Student: The target is a DUF3368 domain-containing protein from Gammaproteobacteria: MIVIADSSALVAIATYQGLDWLEHLFGRVLVPTAVYNEVCTQGKSQASQLKAYLEGRVRTVNLSAFGLQKTAGLGAGELEAIALYKLENAQLLLIDDQKAKKSAFANGLETLGSVGLLLLAKEEGLIQEVRSRLMLLEQSDIYLSSKLIEQILQAANE

The starting binder is a nanobody, numbered sequentially along its chain: QVQLVESGGALVQPGGSLRLSCAASGFTSFLSVMRWYRQAPGKEREWVAGIDLLSGFKKYEDSVKGRFTISRDDARNTVYLQMNSLKPEDTAVYYCAKGEIRRLRTVPEYWGQGTQVTVSS

The two are predicted to dock like this:
Amino acid sequence: MIVIADSSALVAIATYQGLDWLEHLFGRVLVPTAVYNEVCTQGKSQASQLKAYLEGRVRTVNLSAFGLQKTAGLGAGELEAIALYKLENAQLLLIDDQKAKKSAFANGLETLGSVGLLLLAKEEGLIQEVRSRLMLLEQSDIYLSSKLIEQILQAANE
Amino acid sequence: QVQLVESGGALVQPGGSLRLSCAASGFTSFLSVMRWYRQAPGKEREWVAGIDLLSGFKKYEDSVKGRFTISRDDARNTVYLQMNSLKPEDTAVYYCAKGEIRRLRTVPEYWGQGTQVTVSS
Repeated sequence: MIVIADSSALVAIATYQGLDWLEHLFGRVLVPTAVYNEVCTQGKSQASQLKAYLEGRVRTVNLSAFGLQKTAGLGAGELEAIALYKLENAQLLLIDDQKAKKSAFANGLETLGSVGLLLLAKEEGLIQEVRSRLMLLEQSDIYLSSKLIEQILQAANE
Repeated sequence: QVQLVESGGALVQPGGSLRLSCAASGFTSFLSVMRWYRQAPGKEREWVAGIDLLSGFKKYEDSVKGRFTISRDDARNTVYLQMNSLKPEDTAVYYCAKGEIRRLRTVPEYWGQGTQVTVSS
């Protein structure tokens, strides 16, 4: 199985220490060049961890070859991730941005957010509690709505 | 075990409306995508609409966009298909189906028995 990852999802997953799960849950993870450049920029909170993780996982993609439907507010990383998903015939896109997630879903891509990944990790027995991982996100500069936190904890029966 | 039960199929006139229900039981994850399919006599089963139960995002086959609406009721574990402006070509057996995202299957793993929708004067 091939999974494409977007910037904000990768940063969230690194923040709650979930990068090691991706190979067990999905197998191969790839990112486009734009995503790599975004998450490995100097001064980013997870840059060192993600640079090491992404060794050998970066791919170049030509957006013009795919005729992607442009949507207002999508960045280069998101557009390249959608294009790479199609190029590699991938099965899942890890993505958190709601506009990008909606656009990807409308284009026939299967998507999962970083918080949904916590539910999957618990369901697969990789972690015992979602709550402790959500606390790592809350202590970071990553925004989580109170409604989303409540929904995830209820789904996890916590 | 996962069980899916469709209801709401009926005979209606062109331009009419129906709401189909898919009651689900035996699954515990918001990670599912629920889909409606239909099969007309002598044709292959075709996808109609889908909803991602975690995000709430919806997708529609082009011929039903603007006429059909997929929705959910979490309290009742039920997914709905509201069908408006029905046409004779909408006549089919309608199925709800569920795939498990942890396996990332493009073909649904669980199917209901179907409900007949007939649109004719």

What is the site like?

Tutor: It is mostly helical. The target offers hydrophobic side chains such as L25, L92, F105, L112 and L120, along with charged ones such as K101, K102, E110 and E124. Every structure and outcome here is computed, with nothing measured in a lab. Each mutant is compared with the incumbent, the best design so far. At first that is the starting nanobody, which cannot be placed on the target with confidence.

Student: Would G50W, in the binder's CDR2, help or hurt the interaction?

Tutor: Hurt, by prediction. The replacement puts the largest side chain where there was none, which might cause crowding. Neither version has a reliable pose, so contacts cannot confirm that.

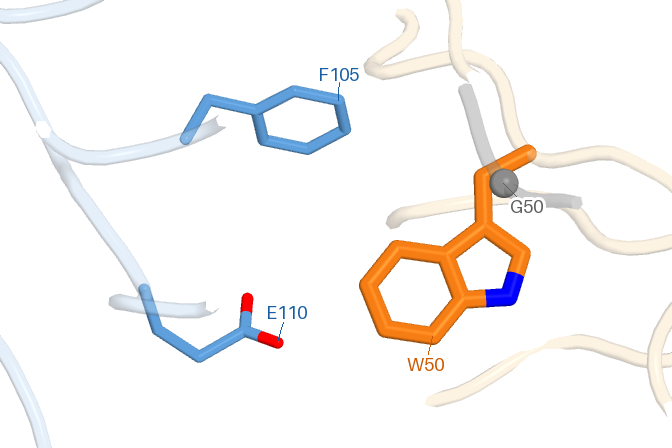
G50W is shown near target F105 and E110, with the old residue gray, the new one orange and the target's residues blue. Throughout, dashed lines are the polar contacts of just the one model drawn; a bond that most other predictions lack is treated as absent in the text.

Student: How would F57Q, also in CDR2, change the interaction?

Tutor: It is expected to weaken it. An aromatic ring gives way to a flexible, polar amide. The ring may be useful, though the binder's placement is uncertain with either residue.

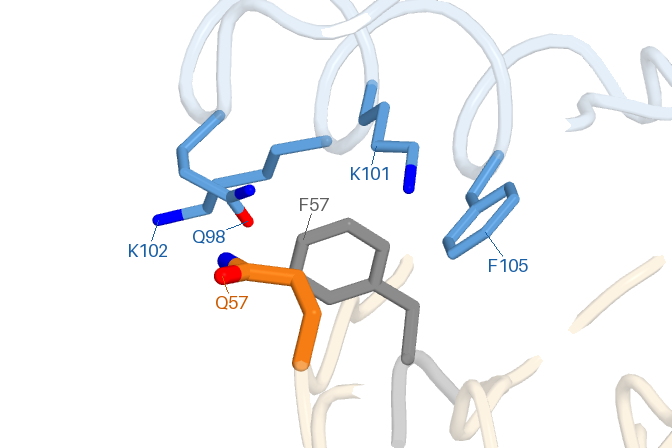
F57Q is shown with target Q98, K101, K102 and F105.

Student: Rate R102E, in CDR3, as positive, negative, or null for affinity.

Tutor: Negative, the prediction says. The side chain's charge flips from positive to negative, but without a dependable pose no particular contact can be blamed.

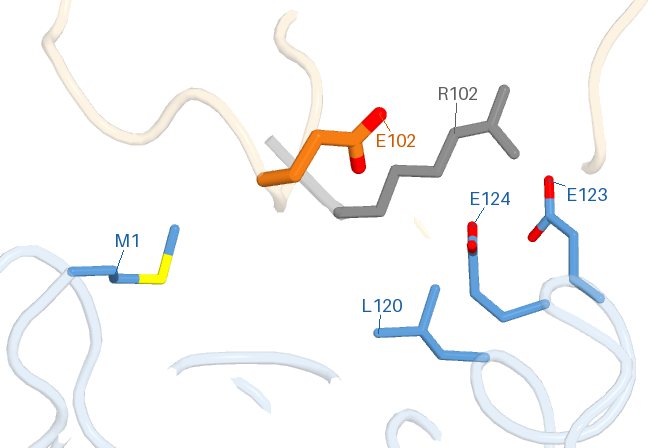
R102E is shown with target M1, L120, E123 and E124.

Student: Would F57Y hurt how this binder sticks to the target?

Tutor: Yes, it's predicted to hurt. Tyrosine keeps the ring and adds only a hydroxyl, so being aromatic seems not to be enough here. The pose stays unresolved.

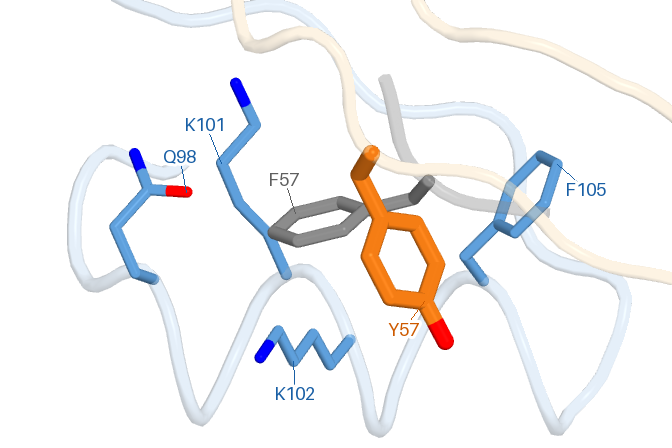
F57Y is shown with target Q98, K101, K102 and F105.

Student: Would L31S, in CDR1, help or hurt?

Tutor: Hurt, as modelled. Small, polar serine has much less hydrophobic surface to bury than leucine. That is a plausible cost, although neither version has trustworthy contacts.

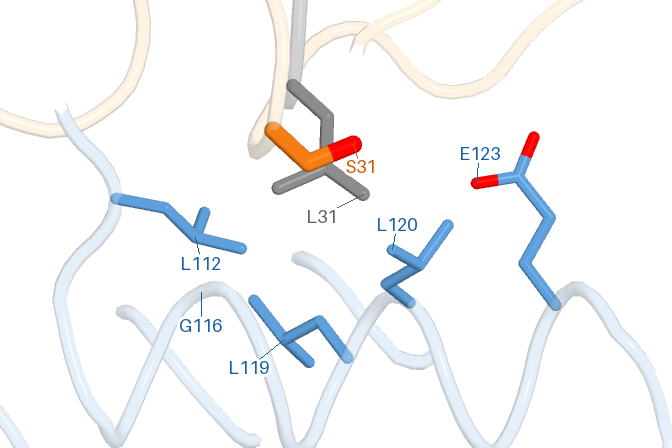
L31S is shown with target L112, G116, L119, L120 and E123.

Student: How would F57L change the interaction?

Tutor: It is predicted to weaken it, again with no settled pose. Leucine is hydrophobic but smaller and branched, which suggests that phenylalanine's size or flat shape matters too.

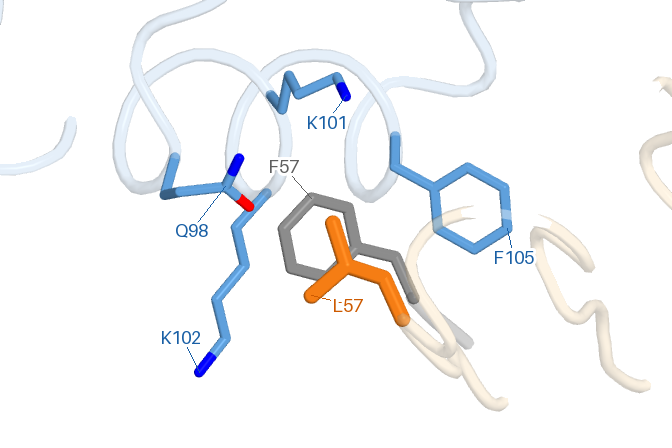
F57L is shown with target Q98, K101, K102 and F105.

Student: Is K59D, in CDR2, positive, negative, or null for affinity?

Tutor: Negative is the expectation. A long, positive side chain becomes short and acidic. With the placement still uncertain, the effects of reach and charge cannot be separated.

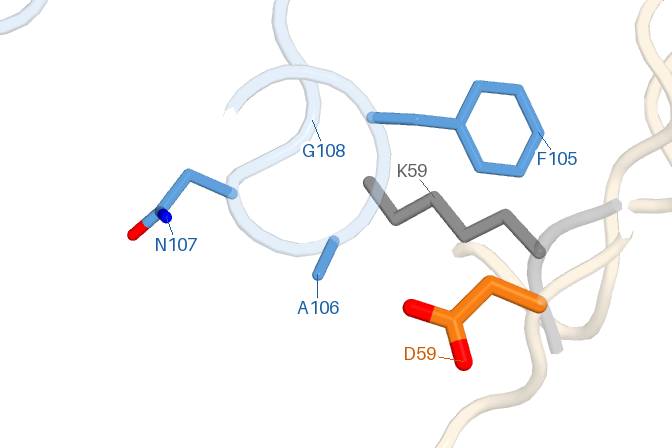
K59D is shown with target F105, A106, N107 and G108.

Student: Would R35L, in CDR1, hurt how the binder sticks?

Tutor: Yes, computed binding is weaker. Leucine lacks arginine's charge and side-chain hydrogen bonding, though no firm pose shows what is lost. The starting design remains the incumbent.

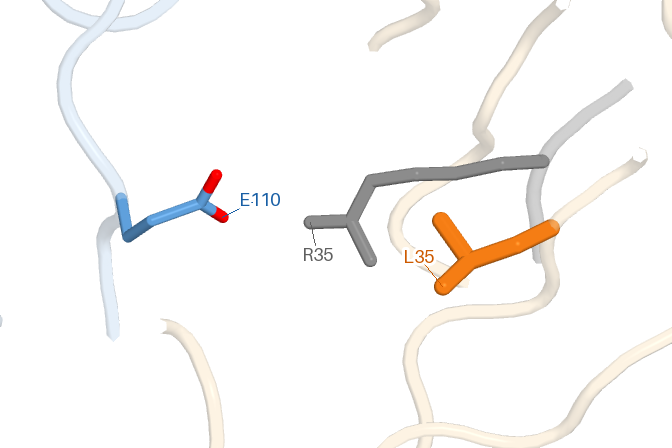
R35L is shown with target E110.

Student: Would K58T, in CDR2, help or hurt?

Tutor: Help, according to the prediction, and this mutant becomes the incumbent. The binder now takes a confident position, in which T58 only grazes target F105 and A106. Such light contact hardly explains the gain. Perhaps threonine, which suits extended backbones, steadies its neighbour F57, now lying against the target helix that carries F105.

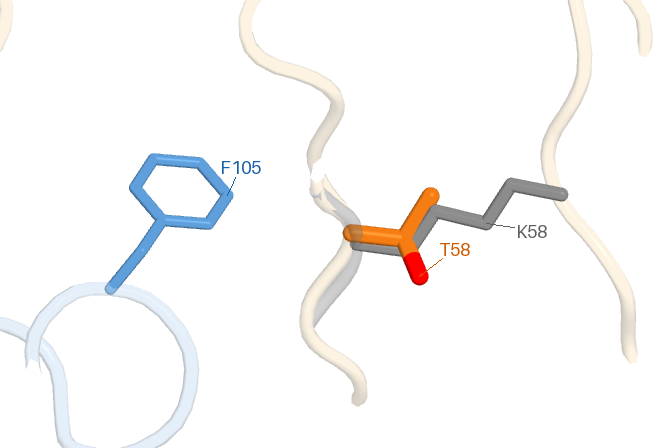
K58T is shown with target F105.

Student: With T58 carried forward, how would S55D in CDR2 change the interaction?

Tutor: It is expected to weaken it. Binder S55 just brushes target K101, and with aspartate the pose becomes uncertain. An acid near a lysine sounds attractive, but proximity does not guarantee a useful salt bridge.

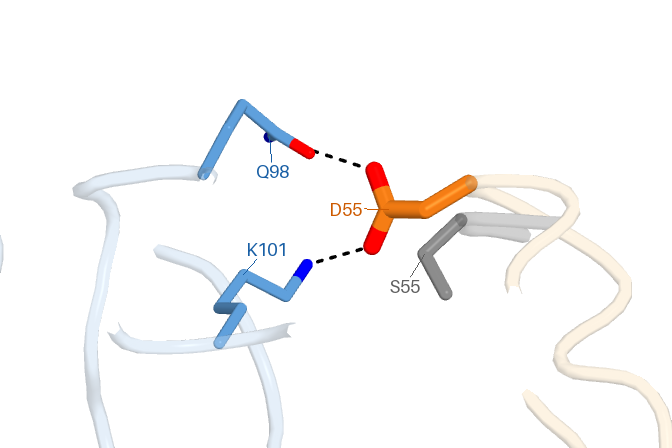
S55D is shown with target Q98 and K101.

Student: Rate F57W as positive, negative, or null for affinity.

Tutor: Strongly negative, by prediction. In the incumbent, F57 nestles against target Q98, K101, K102 and F105, where the lysines' carbon chains and the aromatic ring can offer a nonpolar seat. With tryptophan, no reliable pose remains. Since glutamine, tyrosine and leucine also fare worse, the seat appears to suit phenylalanine's particular size and shape.

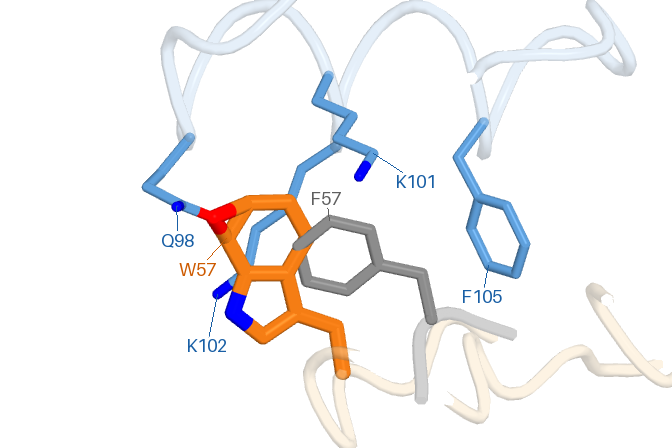
F57W is shown with target Q98, K101, K102 and F105.

Student: Would S55Y hurt how the binder sticks?

Tutor: Yes, it's predicted to hurt. Serine's glancing contact with target K101 gives way to an uncertain placement of the whole binder. There may be too little room for a large ring.

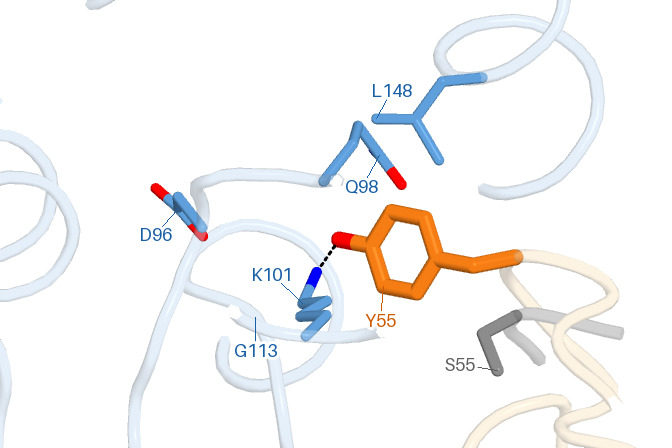
S55Y is shown with target D96, Q98, K101, G113 and L148.

Student: Would V107G, in CDR3, help or hurt?

Tutor: Help, as modelled, so G107 joins T58 in the incumbent. Neither valine nor glycine here keeps steady contact with the target, but contacts shift along the loop. Binder R103 now rests against target H24 and hydrogen-bonds to its backbone and side chain. Meanwhile binder R102 loses its salt bridge to target E124, and binder L104 leaves target M1 and Q91. Glycine's backbone freedom may let CDR3 settle more favorably.

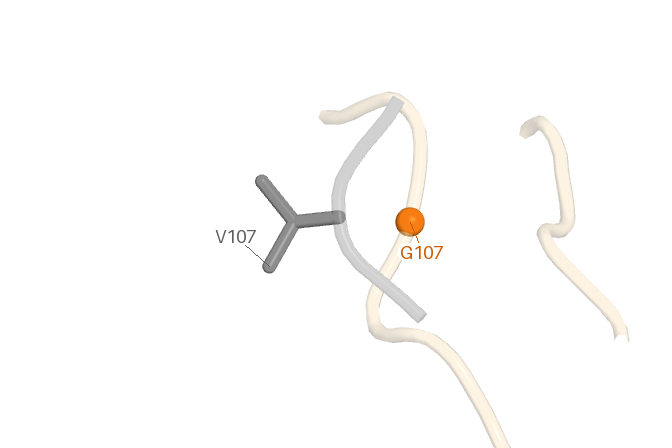
V107G is shown with no target residue close enough to draw.

Student: How would I101V, also in CDR3, change the interaction?

Tutor: It would weaken it, the prediction says. Binder I101 sits against target L92 and L112, while valine, one carbon smaller, reaches only L92. Elsewhere, binder S29 loses its hydrogen bond to target E123, and binder L54 loses both its contact with target L119 and its backbone hydrogen bond to Q151. Underfilling this hydrophobic spot may loosen the other loops.

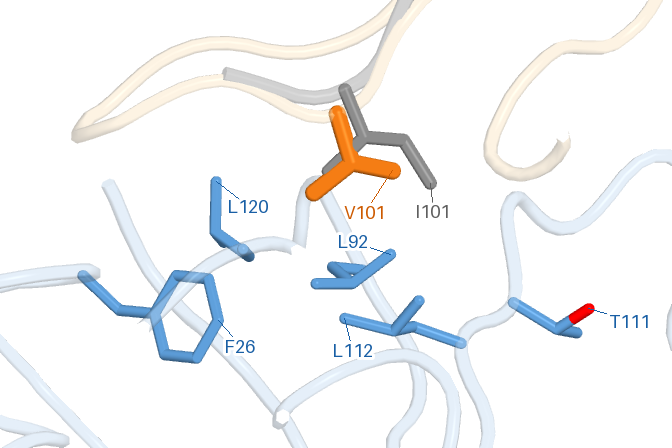
I101V is shown with target F26, L92, T111, L112 and L120.

Student: Is S55L positive, negative, or null for affinity?

Tutor: Negative, as computed. Leucine makes fuller contact with target K101 than serine does, but the neighbouring binder L54 loses its backbone hydrogen bond to target Q151. The added packing apparently fails to pay for the disturbance. Together with aspartate and tyrosine, this suggests that position 55 is best kept small.

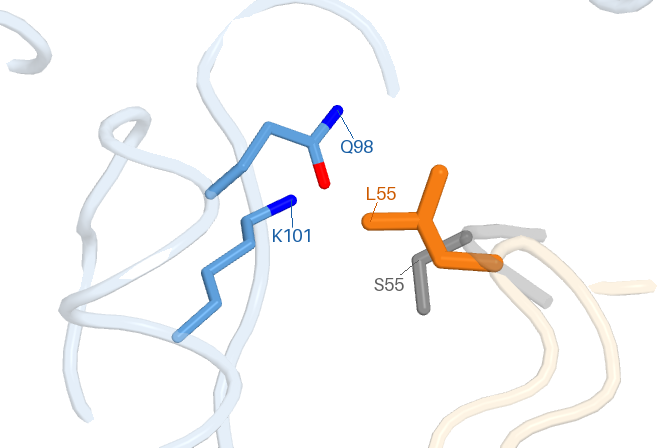
S55L is shown with target Q98 and K101.

Student: Would I101W hurt how the binder sticks?

Tutor: Yes, it's predicted to hurt badly. Isoleucine fits against target L92 and L112, whereas the tryptophan mutant cannot be placed with confidence. Valine seems too small for this spot, and tryptophan much too bulky.

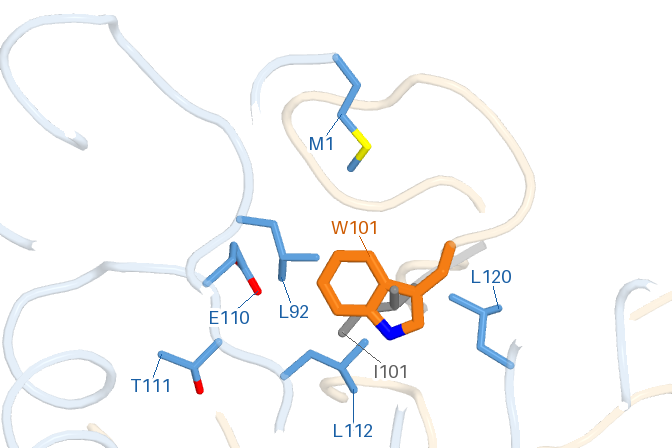
I101W is shown with target residues including L92, E110, T111 and L112.

Student: Would R103Y, in CDR3, help or hurt?

Tutor: Hurt, by prediction. Binder R103 hydrogen-bonds to target H24 and lies along H24, L25 and E124, while tyrosine makes no lasting contact. Binder L104 also loses its packing and backbone hydrogen bond with target L25, and binder L54 parts from target L119. Arginine's long reach and hydrogen-bonding tip probably help hold this stretch of CDR3 down.

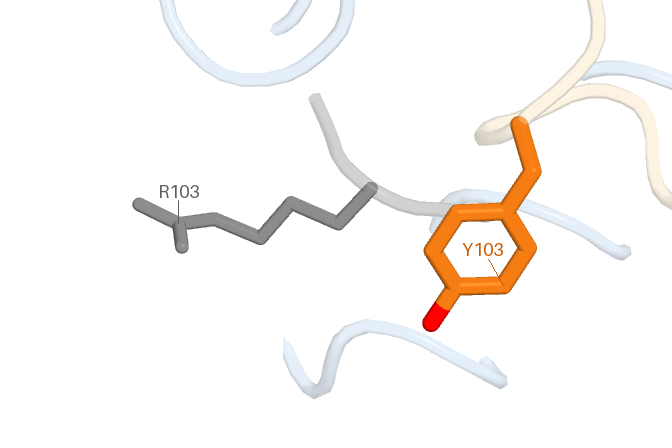
R103Y is shown with the old binder laid onto the new pose and no target residue close enough to draw.

Student: How would F30I, in CDR1, change the interaction?

Tutor: It is predicted to strengthen it greatly, and this mutant becomes the incumbent. Binder F30 leans on target A155, whereas isoleucine leans on Q151. The backbone of binder R103 gains a hydrogen bond to target E124, and binder L54 loses contact with target L119, so that contact looks dispensable. The more compact side chain may let the binder seat better, though these modest shifts do not fully explain so large a gain.

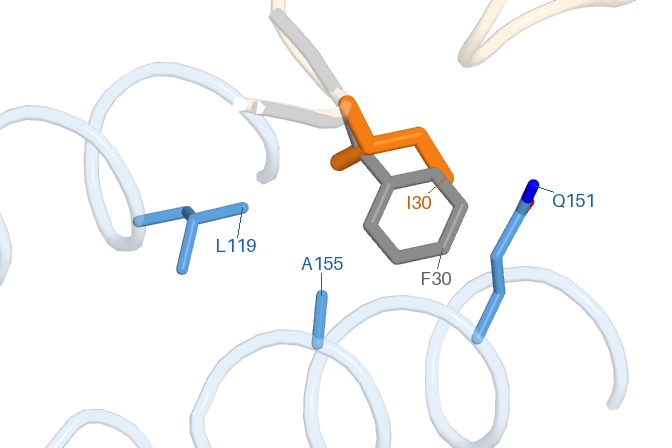
F30I is shown with target L119, Q151 and A155.

Student: Which design is best overall?

Tutor: The one carrying K58T, V107G and F30I, which ranks far above the start and has a confidently predicted interface: QVQLVESGGALVQPGGSLRLSCAASGFTSILSVMRWYRQAPGKEREWVAGIDLLSGFTKYEDSVKGRFTISRDDARNTVYLQMNSLKPEDTAVYYCAKGEIRRLRTGPEYWGQGTQVTVSS

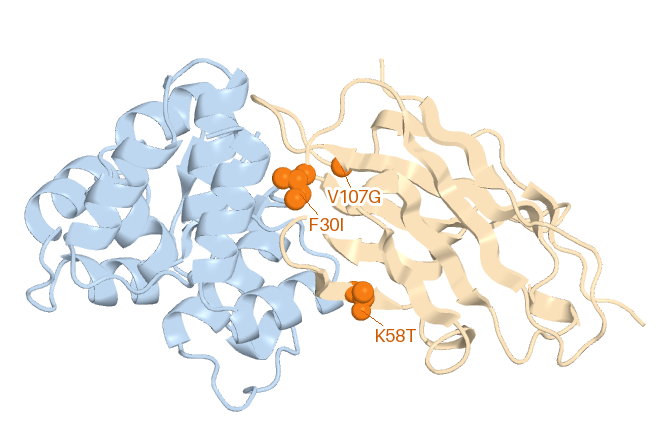
The whole final complex is shown with the target pale blue, the binder pale orange and the replacements F30I, K58T and V107G as orange spheres.

Student: So what does this target want from a binder?

Tutor: The predictions favor hydrophobic side chains of closely matched size. Binder position 57 prefers phenylalanine against the helix running through target Q98 and F105, with binder V33, D52 and K59 also gathered around F105. Position 101 prefers isoleucine, which spans target L92 and L112. In CDR1, isoleucine at 30 meets target Q151, and leucine at 31 covers target G116, L119 and L120, which may be why serine does worse there.

They also favor well-placed polar partners. Binder R35 forms a salt bridge with target E110, a likely reason to keep it positive, and binder R103 hydrogen-bonds to the backbone of target H24. Binder S29 bonds to target E123, and binder T106 to the backbone of target Q91. The binder's own backbone contributes, linking L54 to target Q151 and L104 to target L25.

Positions with little or no contact matter as well: the predictions prefer serine at binder 55, threonine at 58 and glycine at 107. They disfavor acidic replacements at 55, 59 and 102, added bulk at 50 and 55, tyrosine at 103, and above all tryptophan at 57 or 101.